A methionine on a helix, flanked by a glutamate and a lysine, marked the binding site on this target, a GIY-YIG nuclease family protein from Bacteroidota. The starting design was a 64-residue minibinder.

Target sequence: MNCCYIIYSSKLKKFYTGITQENVENRIAMHNTSGYGNHYTSQGDDWTLFVVINCVSLSQAMKIEKHIKSMKSAQYIKNLQKYSEMRAKLLERYR

Starting binder: MDDEYDYEYESPKDRLYNELADLAMMSGNPTVRSLFATIMASGDIDEDDLREEIAEFRRLIAAW

Modelled complex:
């Protein structure tokens, strides 16, 4: 399993973008338990899944993650959630 | 500096992204919608380029 995911915390008003080869729900639980102390996500305990993009390879997930982070735009992330055409184009472009 | 967690802040570029998306999705024009998705997948776009795309989208929609 390979995916690029985006989670949101309403307490912190922050997005976080990551990748995983495992179950994304387990990854979110790790973020919410504050198990690593001073990690950026450890300050929040209400992370919820905002976007998931299921990829065919780790390489695709990494390229998509890099692209999303490069946009540096909360509005882009919101649009990415709303519009399946944007997600489909990313999967096509970074095949 | 390399931490990209805080994207909820609305920048001037964010307003341009939203305007571009609104034009593409509310118009129903399939060419403009496809172009929007392609532009958003192409990488970081500066504000001047976003403004040019918005003007182009408006022109395409008006001609449709």
């Amino acid at each position: 399993m390979n995916c690029c995911y985006i989670i949101y915390s309403s307490k912190l008003k922050k997005f976080y973008t990551g990748i995983t080869q495992e179950n994304v729900e387990n990854r979110i639980a790790m973020h919410n338990t504050s198990g690593y102390g001073n990690h950026y996500t450890s300050q929040g305990d209400d992370w919820t899944l905002f976007v998931v993009i299921n990829c065919v390879s780790l390489s695709q997930a990494m390229k998509i993650e890099k692209h999303i982070k490069s946009m540096k735009s909360a509005q882009y992330i919101k649009n990415l959630q709303k519009y399946s055409e944007m997600r489909a184009k990313l999967l096509e472009r970074y095949r | 500096m390399d931490d990209e967690y805080d994207y909820e802040y609305e920048s001037p570029k964010d307003r341009l992204y939203n305007e571009l998306a609104d034009l593409a999705m509310m118009s129903g024009n399939p060419t403009v919608r496809s172009l929007f998705a392609t532009i958003m997948a192409s990488g970081d776009i500066d504000e001047d380029d976003l403004r040019e795309e918005i003007a182009e989208f408006r022109r395409l929609i008006a001609a449709w």

The binder's second helix lay against that methionine, target M86, and its neighbours E85 and K89. Its first helix ran past target M71, S73, Q75 and Y83, while a short strand paired with the backbone of target F15. All structures and outcomes here were computed predictions, and none was confirmed by experiment. Each trial made substitutions in the template, the best binder up to that point, and was judged against it.

## Trial 1: Positions 17 and 25

Y17Q+M25Q was predicted to be tolerated, without gain, so the starting design remained the template. In the first helix, binder Y17 had rested against target M71 and S73, whereas glutamine met target Y76. Binder Q25 kept methionine's contact with target Y83, and binder D3 gained contact with target Y16 and a salt bridge to K69. Gains and losses may have cancelled.

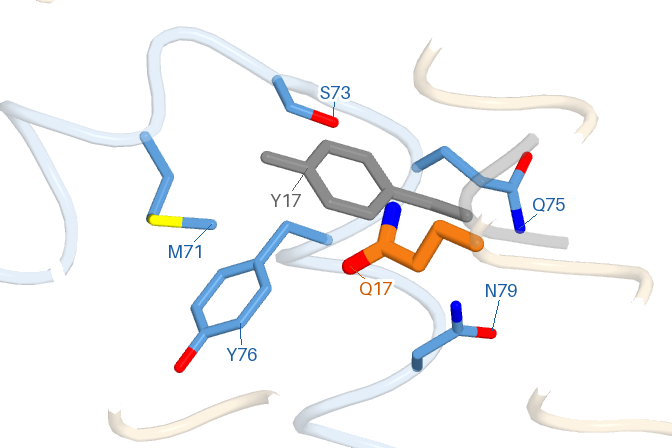
Y17Q is shown near target M71, S73 and Y76, with the old side chain gray, the new one orange and target residues blue. The close-ups each come from a single predicted structure, whose polar contacts are dashed; the text counts only contacts that most of the models share.

## Trial 2: Positions 38 and 41

T38Q+A41E was predicted to be severely damaging. In the second helix, binder T38 had only grazed target K89, but A41 had sat against it and made backbone hydrogen bonds to target R93 and Y94. The variant could not be placed reliably. Glutamate may have been too large for this close approach despite the positive charges nearby, although it was not tested alone.

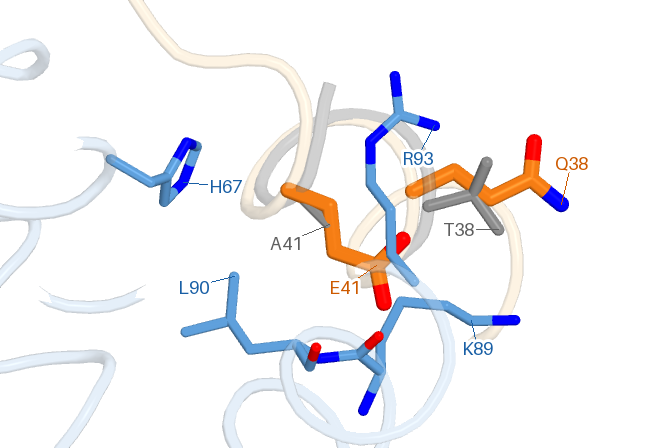
T38Q+A41E is laid onto the template's pose beside target H67, K89, L90 and R93.

## Trial 3: Positions 33 and 43

With R33L+G43L, the binder was predicted to bind more weakly. Binder R33 had formed a salt bridge with target E85, and loop residue G43 had lightly brushed target H67 and M71. No dependable arrangement emerged for the variant. Leucine cannot form a salt bridge and allows fewer backbone shapes than glycine, so either substitution could have been responsible.

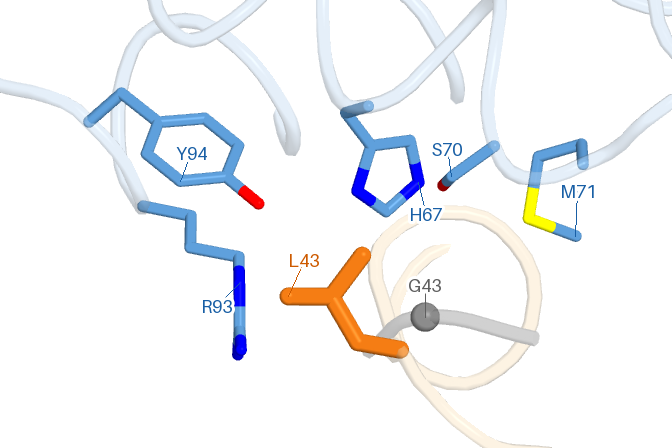
G43L is shown with target H67, S70 and M71.

## Trial 4: Position 17

Y17W was predicted to be damaging. The binder's tyrosine had lain against target M71 and S73, and with tryptophan the complex became uncertain. The substitution preserved aromatic character, which suggested that the larger ring system was hard to accommodate.

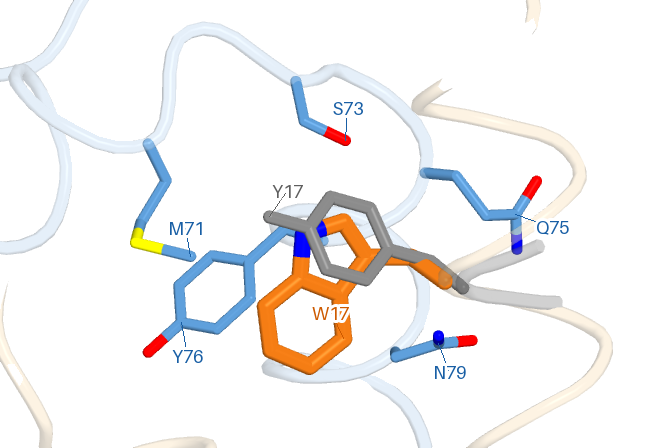
Y17W is shown beside target M71, S73 and Y76.

## Trial 5: Positions 9, 21, 33 and 44

Much weaker binding was predicted for Y9F+A21L+R33M+D44Y. Binder Y9 had made only glancing contact with target A74, as had binder A21 with target N79 and Y83, and binder D44 with target S70 and M71. The new contacts could not be trusted. Losing binder R33's salt bridge to target E85 and crowding at position 21 were both plausible causes, but could not be separated.

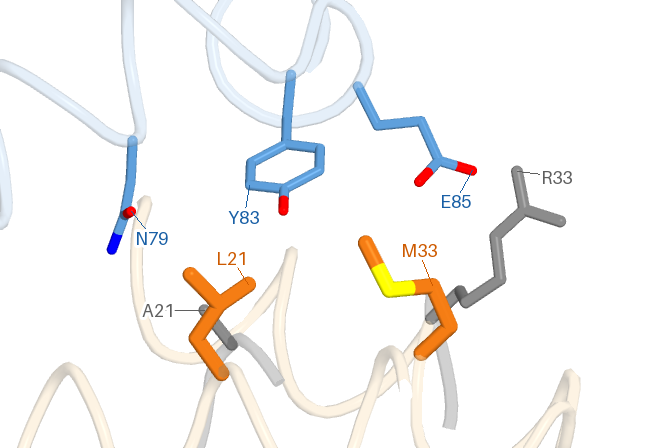
A21L+R33M is shown with target N79, Y83 and E85.

## Trial 6: Position 33

R33E alone was predicted to be highly damaging. It put a negative charge where the binder's arginine had paired with the negative target E85, and no convincing complex remained. Attraction had probably become repulsion, consistent with the setbacks in both variants carrying a neutral residue here.

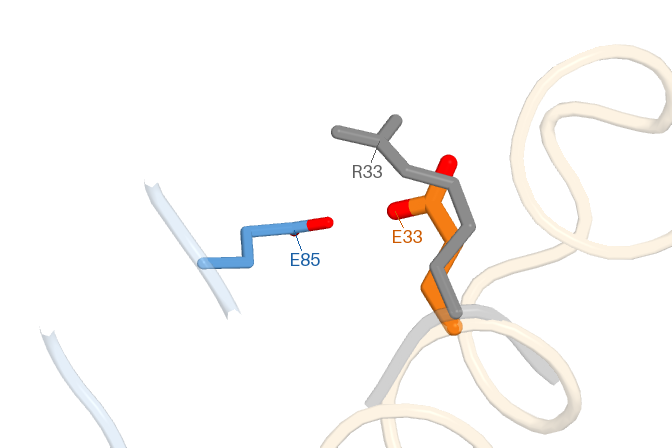
R33E is laid onto the template's pose next to target E85.

## Trial 7: Position 37

The A37S variant was predicted to bind far more weakly. Binder A37, in the second helix, had nestled against target E85 and K89, while the serine variant had no reliable placement. Both target side chains have nonpolar stems beneath their charged tips, and burying a hydroxyl there without a partner may have been costly.

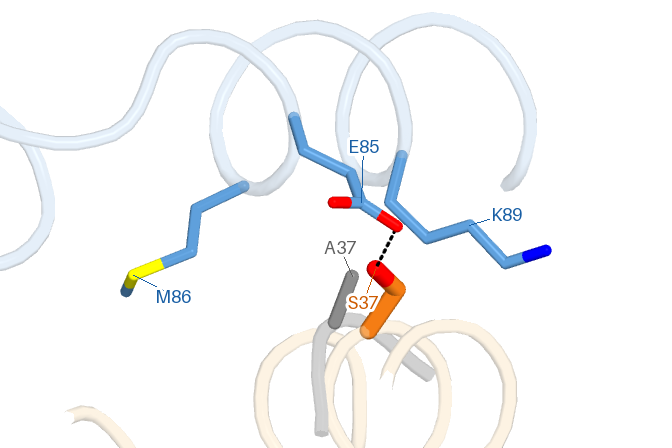
A37S is shown with target E85, M86 and K89.

## Trial 8: Positions 8 and 37

E8D+A37V was predicted to be advantageous, and the variant became the template. Binder V37 kept alanine's contacts with target E85 and K89 and also reached M86. In the binder's loop, E8 had scarcely met target K13, whereas the shorter D8 formed a salt bridge with it. Binder D3 also came against target K69. Fuller hydrophobic packing, the new charge pair or both could have helped.

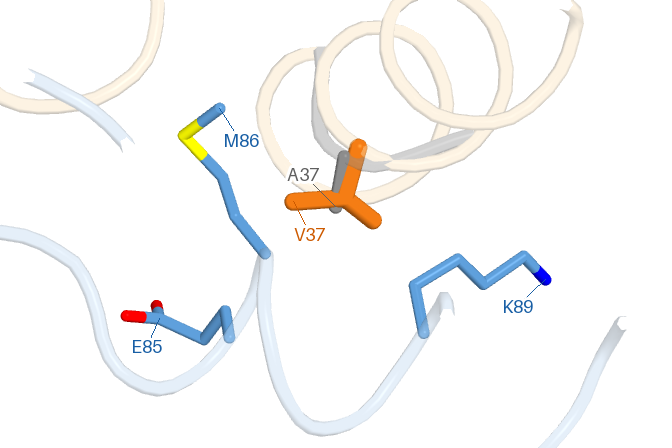
A37V is shown facing target E85, M86 and K89.

## Trial 9: Position 7

Y7A was predicted to tighten binding and was carried forward. In the binder's loop, alanine gave up tyrosine's packing against target K13 and K78, but kept the backbone hydrogen bonds to both and still touched target Y8 and F15. Binder E4 gained contact with target Y16 and W47, while binder D8 lost its salt bridge. The ring was apparently dispensable, and removing it may have let the adjoining strand settle differently.

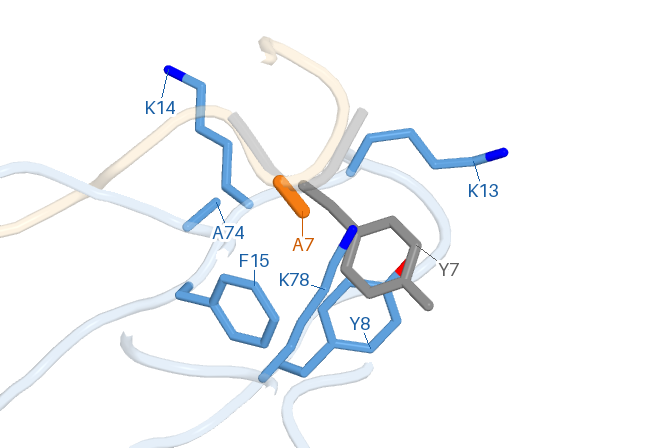
Y7A is shown among target Y8, K13, F15 and K78.

## Trial 10: Positions 17 and 21

Y17F+A21V was predicted to be damaging. Binder F17 preserved the contacts with target M71 and S73, and V21 pressed on target Y83, which alanine had only skimmed. Farther away, binder V37 lost target M86, binder E4 lost target W47, and binder A41 lost its backbone hydrogen bond to target Y94. Extra bulk at position 21 may have shifted the binder, though the missing tyrosine hydroxyl could also have mattered.

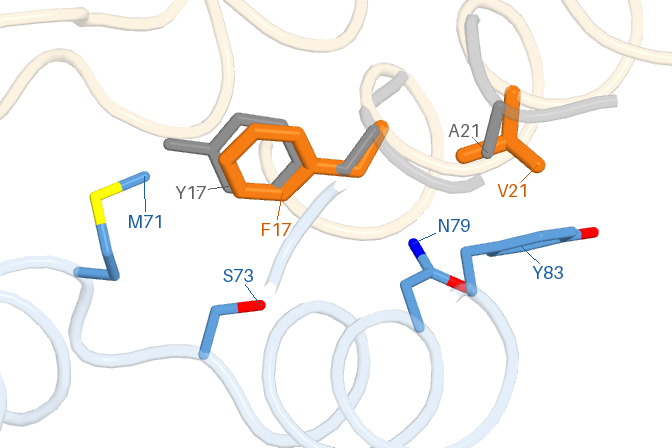
Y17F+A21V is shown with target M71, S73, N79 and Y83.

## Trial 11: Positions 1 and 7

M1W+A7Q was predicted to weaken binding greatly. Binder M1 had leaned on target Y40, whereas tryptophan made only faint contacts around target Y16 and K69. Binder Q7 added a hydrogen bond to target Y8 and touched K78, but lacked alanine's backbone hydrogen bond to that lysine. Binder A41 gained contact with target K89, and binder E4 lost target W47. These mixed changes did not clearly explain so large a decline.

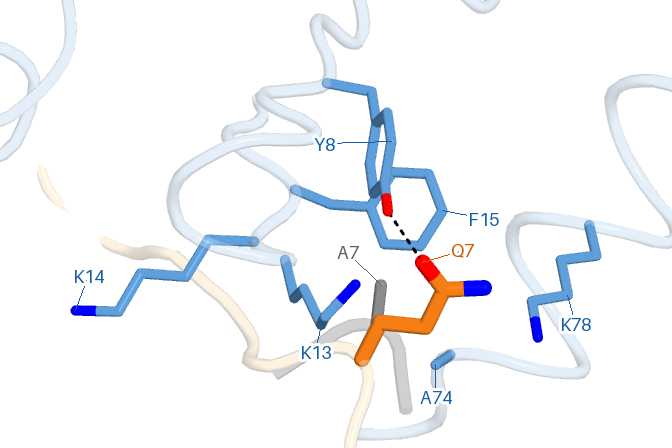
A7Q is shown near target Y8, K13, F15 and K78.

## Trial 12: Position 21

A21Y was predicted to be strongly damaging. Binder A21, in the first helix, had hardly touched target N79 and Y83, and the tyrosine variant could not be positioned with confidence. Sparse contact need not mean spare room: together with the leucine and valine variants, this result suggested a gap suited to a small side chain.

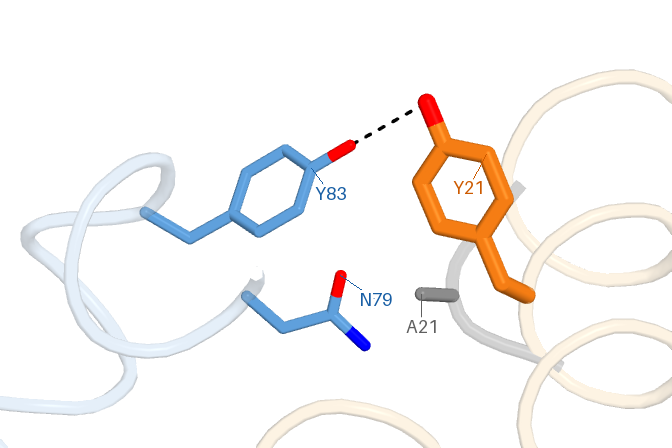
A21Y is shown beside target N79 and Y83.

## Trial 13: Positions 37 and 41

The binder carrying V37I+A41D was predicted to bind much more weakly. Binder V37 had fitted against target E85, M86 and K89, and the backbone of binder A41 had bonded to target R93 and Y94. The variant's contacts were uncertain. Suspicion fell on aspartate, echoing the glutamate of trial 2, but isoleucine's shape could not be excluded.

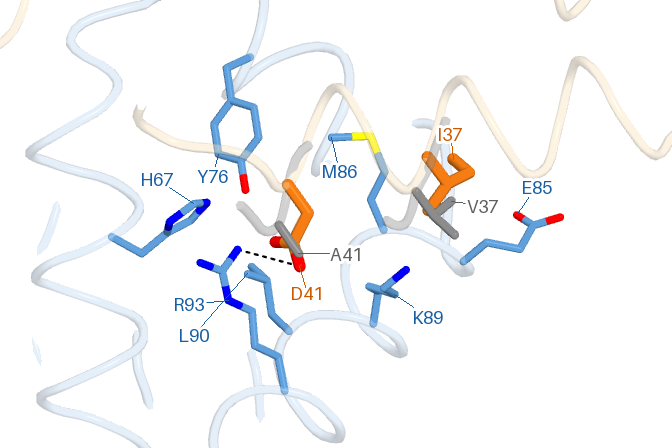
V37I+A41D is shown with target H67, E85, M86, K89 and R93.

## Trial 14: Position 40

M40S was predicted to be damaging. Serine retained the backbone hydrogen bond from the binder's second helix to target H67, but lost methionine's packing against target Y76 and M86. Binder Y17 also parted from target S73. The long nonpolar side chain probably filled space that serine left empty.

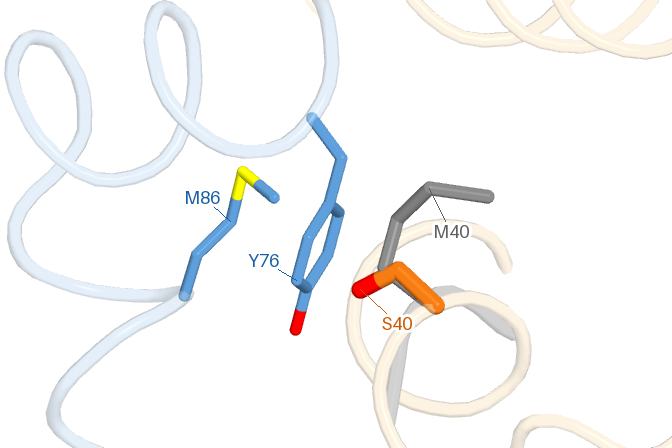
M40S is shown with target Y76 and M86.

## Trial 15: Positions 3, 18, 25 and 47

A large loss in binding was predicted for D3Y+N18D+M25N+E47L. Binder D3 had made a salt bridge with target K69, binder N18 had hydrogen-bonded to target Q75, and binder M25 had lain against target Y83 and E85. Binder E47 had no consistent target partner. With several interactions altered at once and no trustworthy complex to inspect, no single substitution could be blamed.

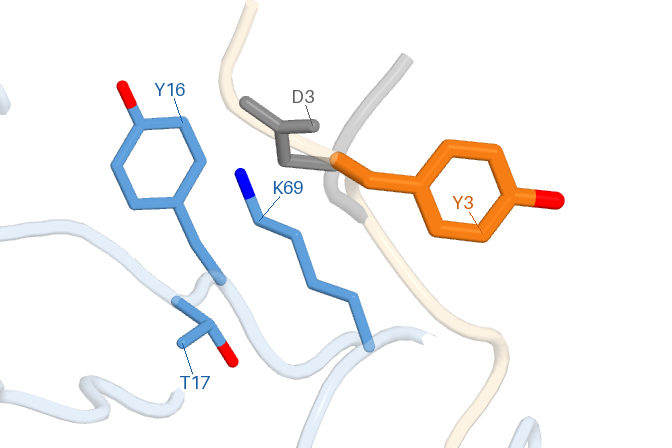
D3Y is shown near target Y16, T17 and K69.

## Trial 16: Positions 17 and 37

Y17L+V37L was predicted to bind far more tightly and became the template. Binder L37 met target E85, M86 and K89, as valine had. Binder L17 traded tyrosine's packing against target M71 and S73 for light contact with S73, Q75, Y76 and N79.

Elsewhere, binder Y5 reached target I77, binder K13 hydrogen-bonded to the backbone of target M71, and binder M40 gained a backbone hydrogen bond to target Y76. Binder E4 lost target Y16 and W47, and binder N18 lost its hydrogen bond to target Q75. A smaller residue at 17 and a larger one at 37 may have seated the helices better, but neither was tested alone.

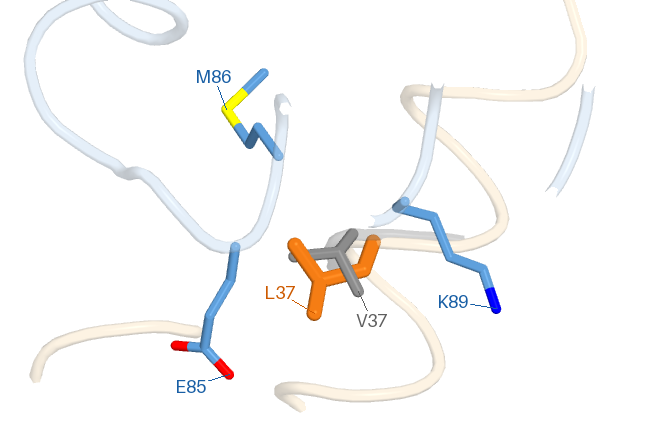
V37L is shown against target E85, M86 and K89.

## Trial 17: Positions 3 and 7

D3W+A7L was predicted to be tolerated, leaving the template unchanged. Binder W3 lost aspartate's salt bridge to target K69 and its backbone pairing with target T17. Binder L7 still touched target Y8 and F15 but lost the backbone hydrogen bonds to target K13 and K78, and binder Y5 lost its hydrogen bonds to target F15 and K69. The contacts did not explain why these losses left the prediction about the same.

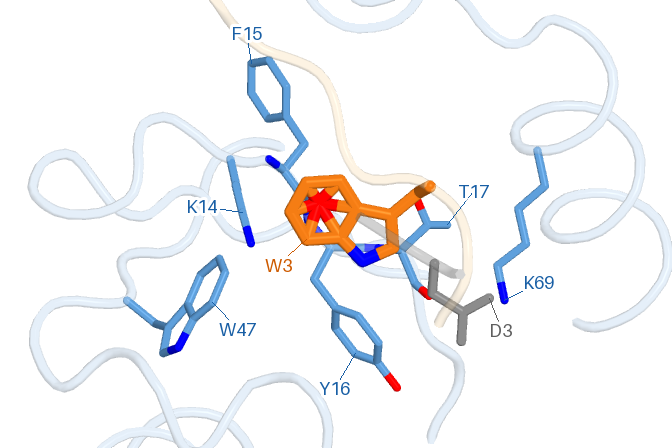
D3W is shown with target F15, Y16, T17 and K69.

## Trial 18: Positions 3, 5, 13 and 42

D3Y+Y5M+K13R+S42R was predicted to be advantageous, and all four substitutions entered the template. Binder Y3 touched target K69 but lacked aspartate's salt bridge and its contacts with target Y16 and T17. Binder M5 lost tyrosine's hydrogen bond to the target K69 backbone, kept the pairing with target F15, and extended its packing from target K72 and I77 to F15, S73 and A74.

Binder R13 preserved lysine's bond to the target M71 backbone, and binder R42 lay against target R93, which serine had only grazed. Binder N18 regained its bond to target Q75, and backbone hydrogen bonds were gained from binder A41 to target H67 and lost from binder M40 to target Y76. Broader packing may have outweighed the polar losses, though the gain belonged to the whole set.

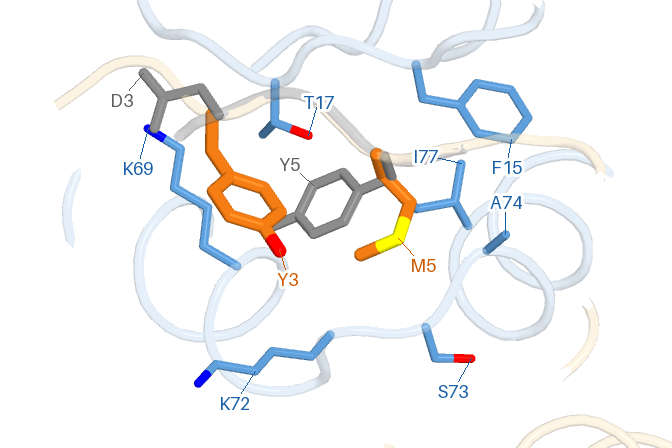
D3Y+Y5M is shown with target F15, K69, K72, S73, A74 and I77.

## Trial 19: Position 42

R42K was predicted to leave binding essentially unchanged, so the template kept arginine. At the end of the binder's second helix, lysine also lay against target R93, although binder A41 lost its backbone hydrogen bond to that residue. Either long side chain seemed able to supply the packing.

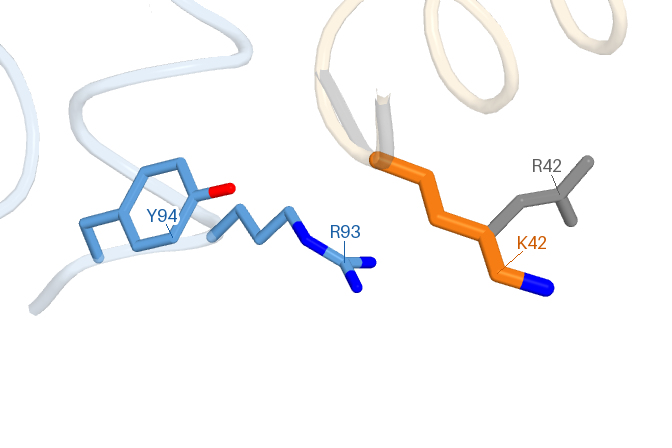
R42K is shown beside target R93 and Y94.

## The best design and the target's preferences

The best design came from trial 18 and was predicted to bind far more tightly than the start, with a confidently modelled interface. Relative to the start, it carried D3Y+Y5M+Y7A+E8D+K13R+Y17L+A37L+S42R.

Final binder: MDYEMDADYESPRDRLLNELADLAMMSGNPTVRSLFLTIMARGDIDEDDLREEIAEFRRLIAAW

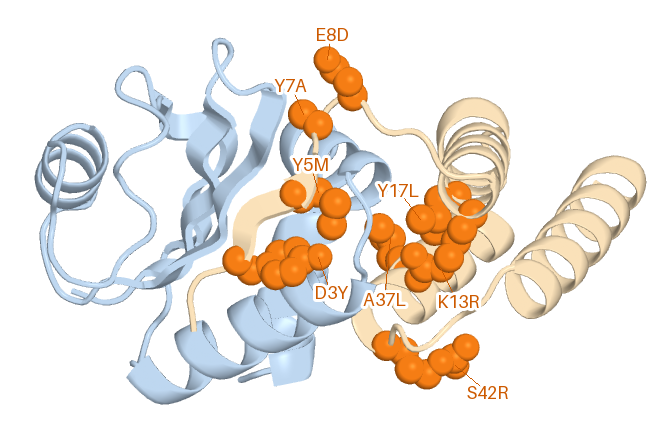
The final complex is shown with the target pale blue, the binder pale orange and the side chains that differ from the start as orange spheres.

The predictions favored a second helix with arginine at binder position 33 opposite target E85, and nonpolar side chains around target M86: leucine at 37, methionine at 40 and the never-varied phenylalanine at 36. Alanine at binder position 41 went with backbone hydrogen bonds to target H67, R93 and Y94, and either arginine or lysine served at binder position 42.

In the binder's first helix, they favored alanine at 21 and, alongside L37, leucine at 17, with polar residues at 13, 14 and 18 hydrogen-bonding to target M71, S73 and Q75. The binder's strand and loop accepted more variety, and did best with methionine at 5 and alanine at 7 pairing with the backbone of target F15 and K13.

The predictions argued against charge reversal at binder position 33, serine at 37 or 40, tryptophan at 17 and bulk at 21. Neutral residues at 33 and acidic ones at 41 also appeared worth avoiding, though that evidence came only from combined substitutions.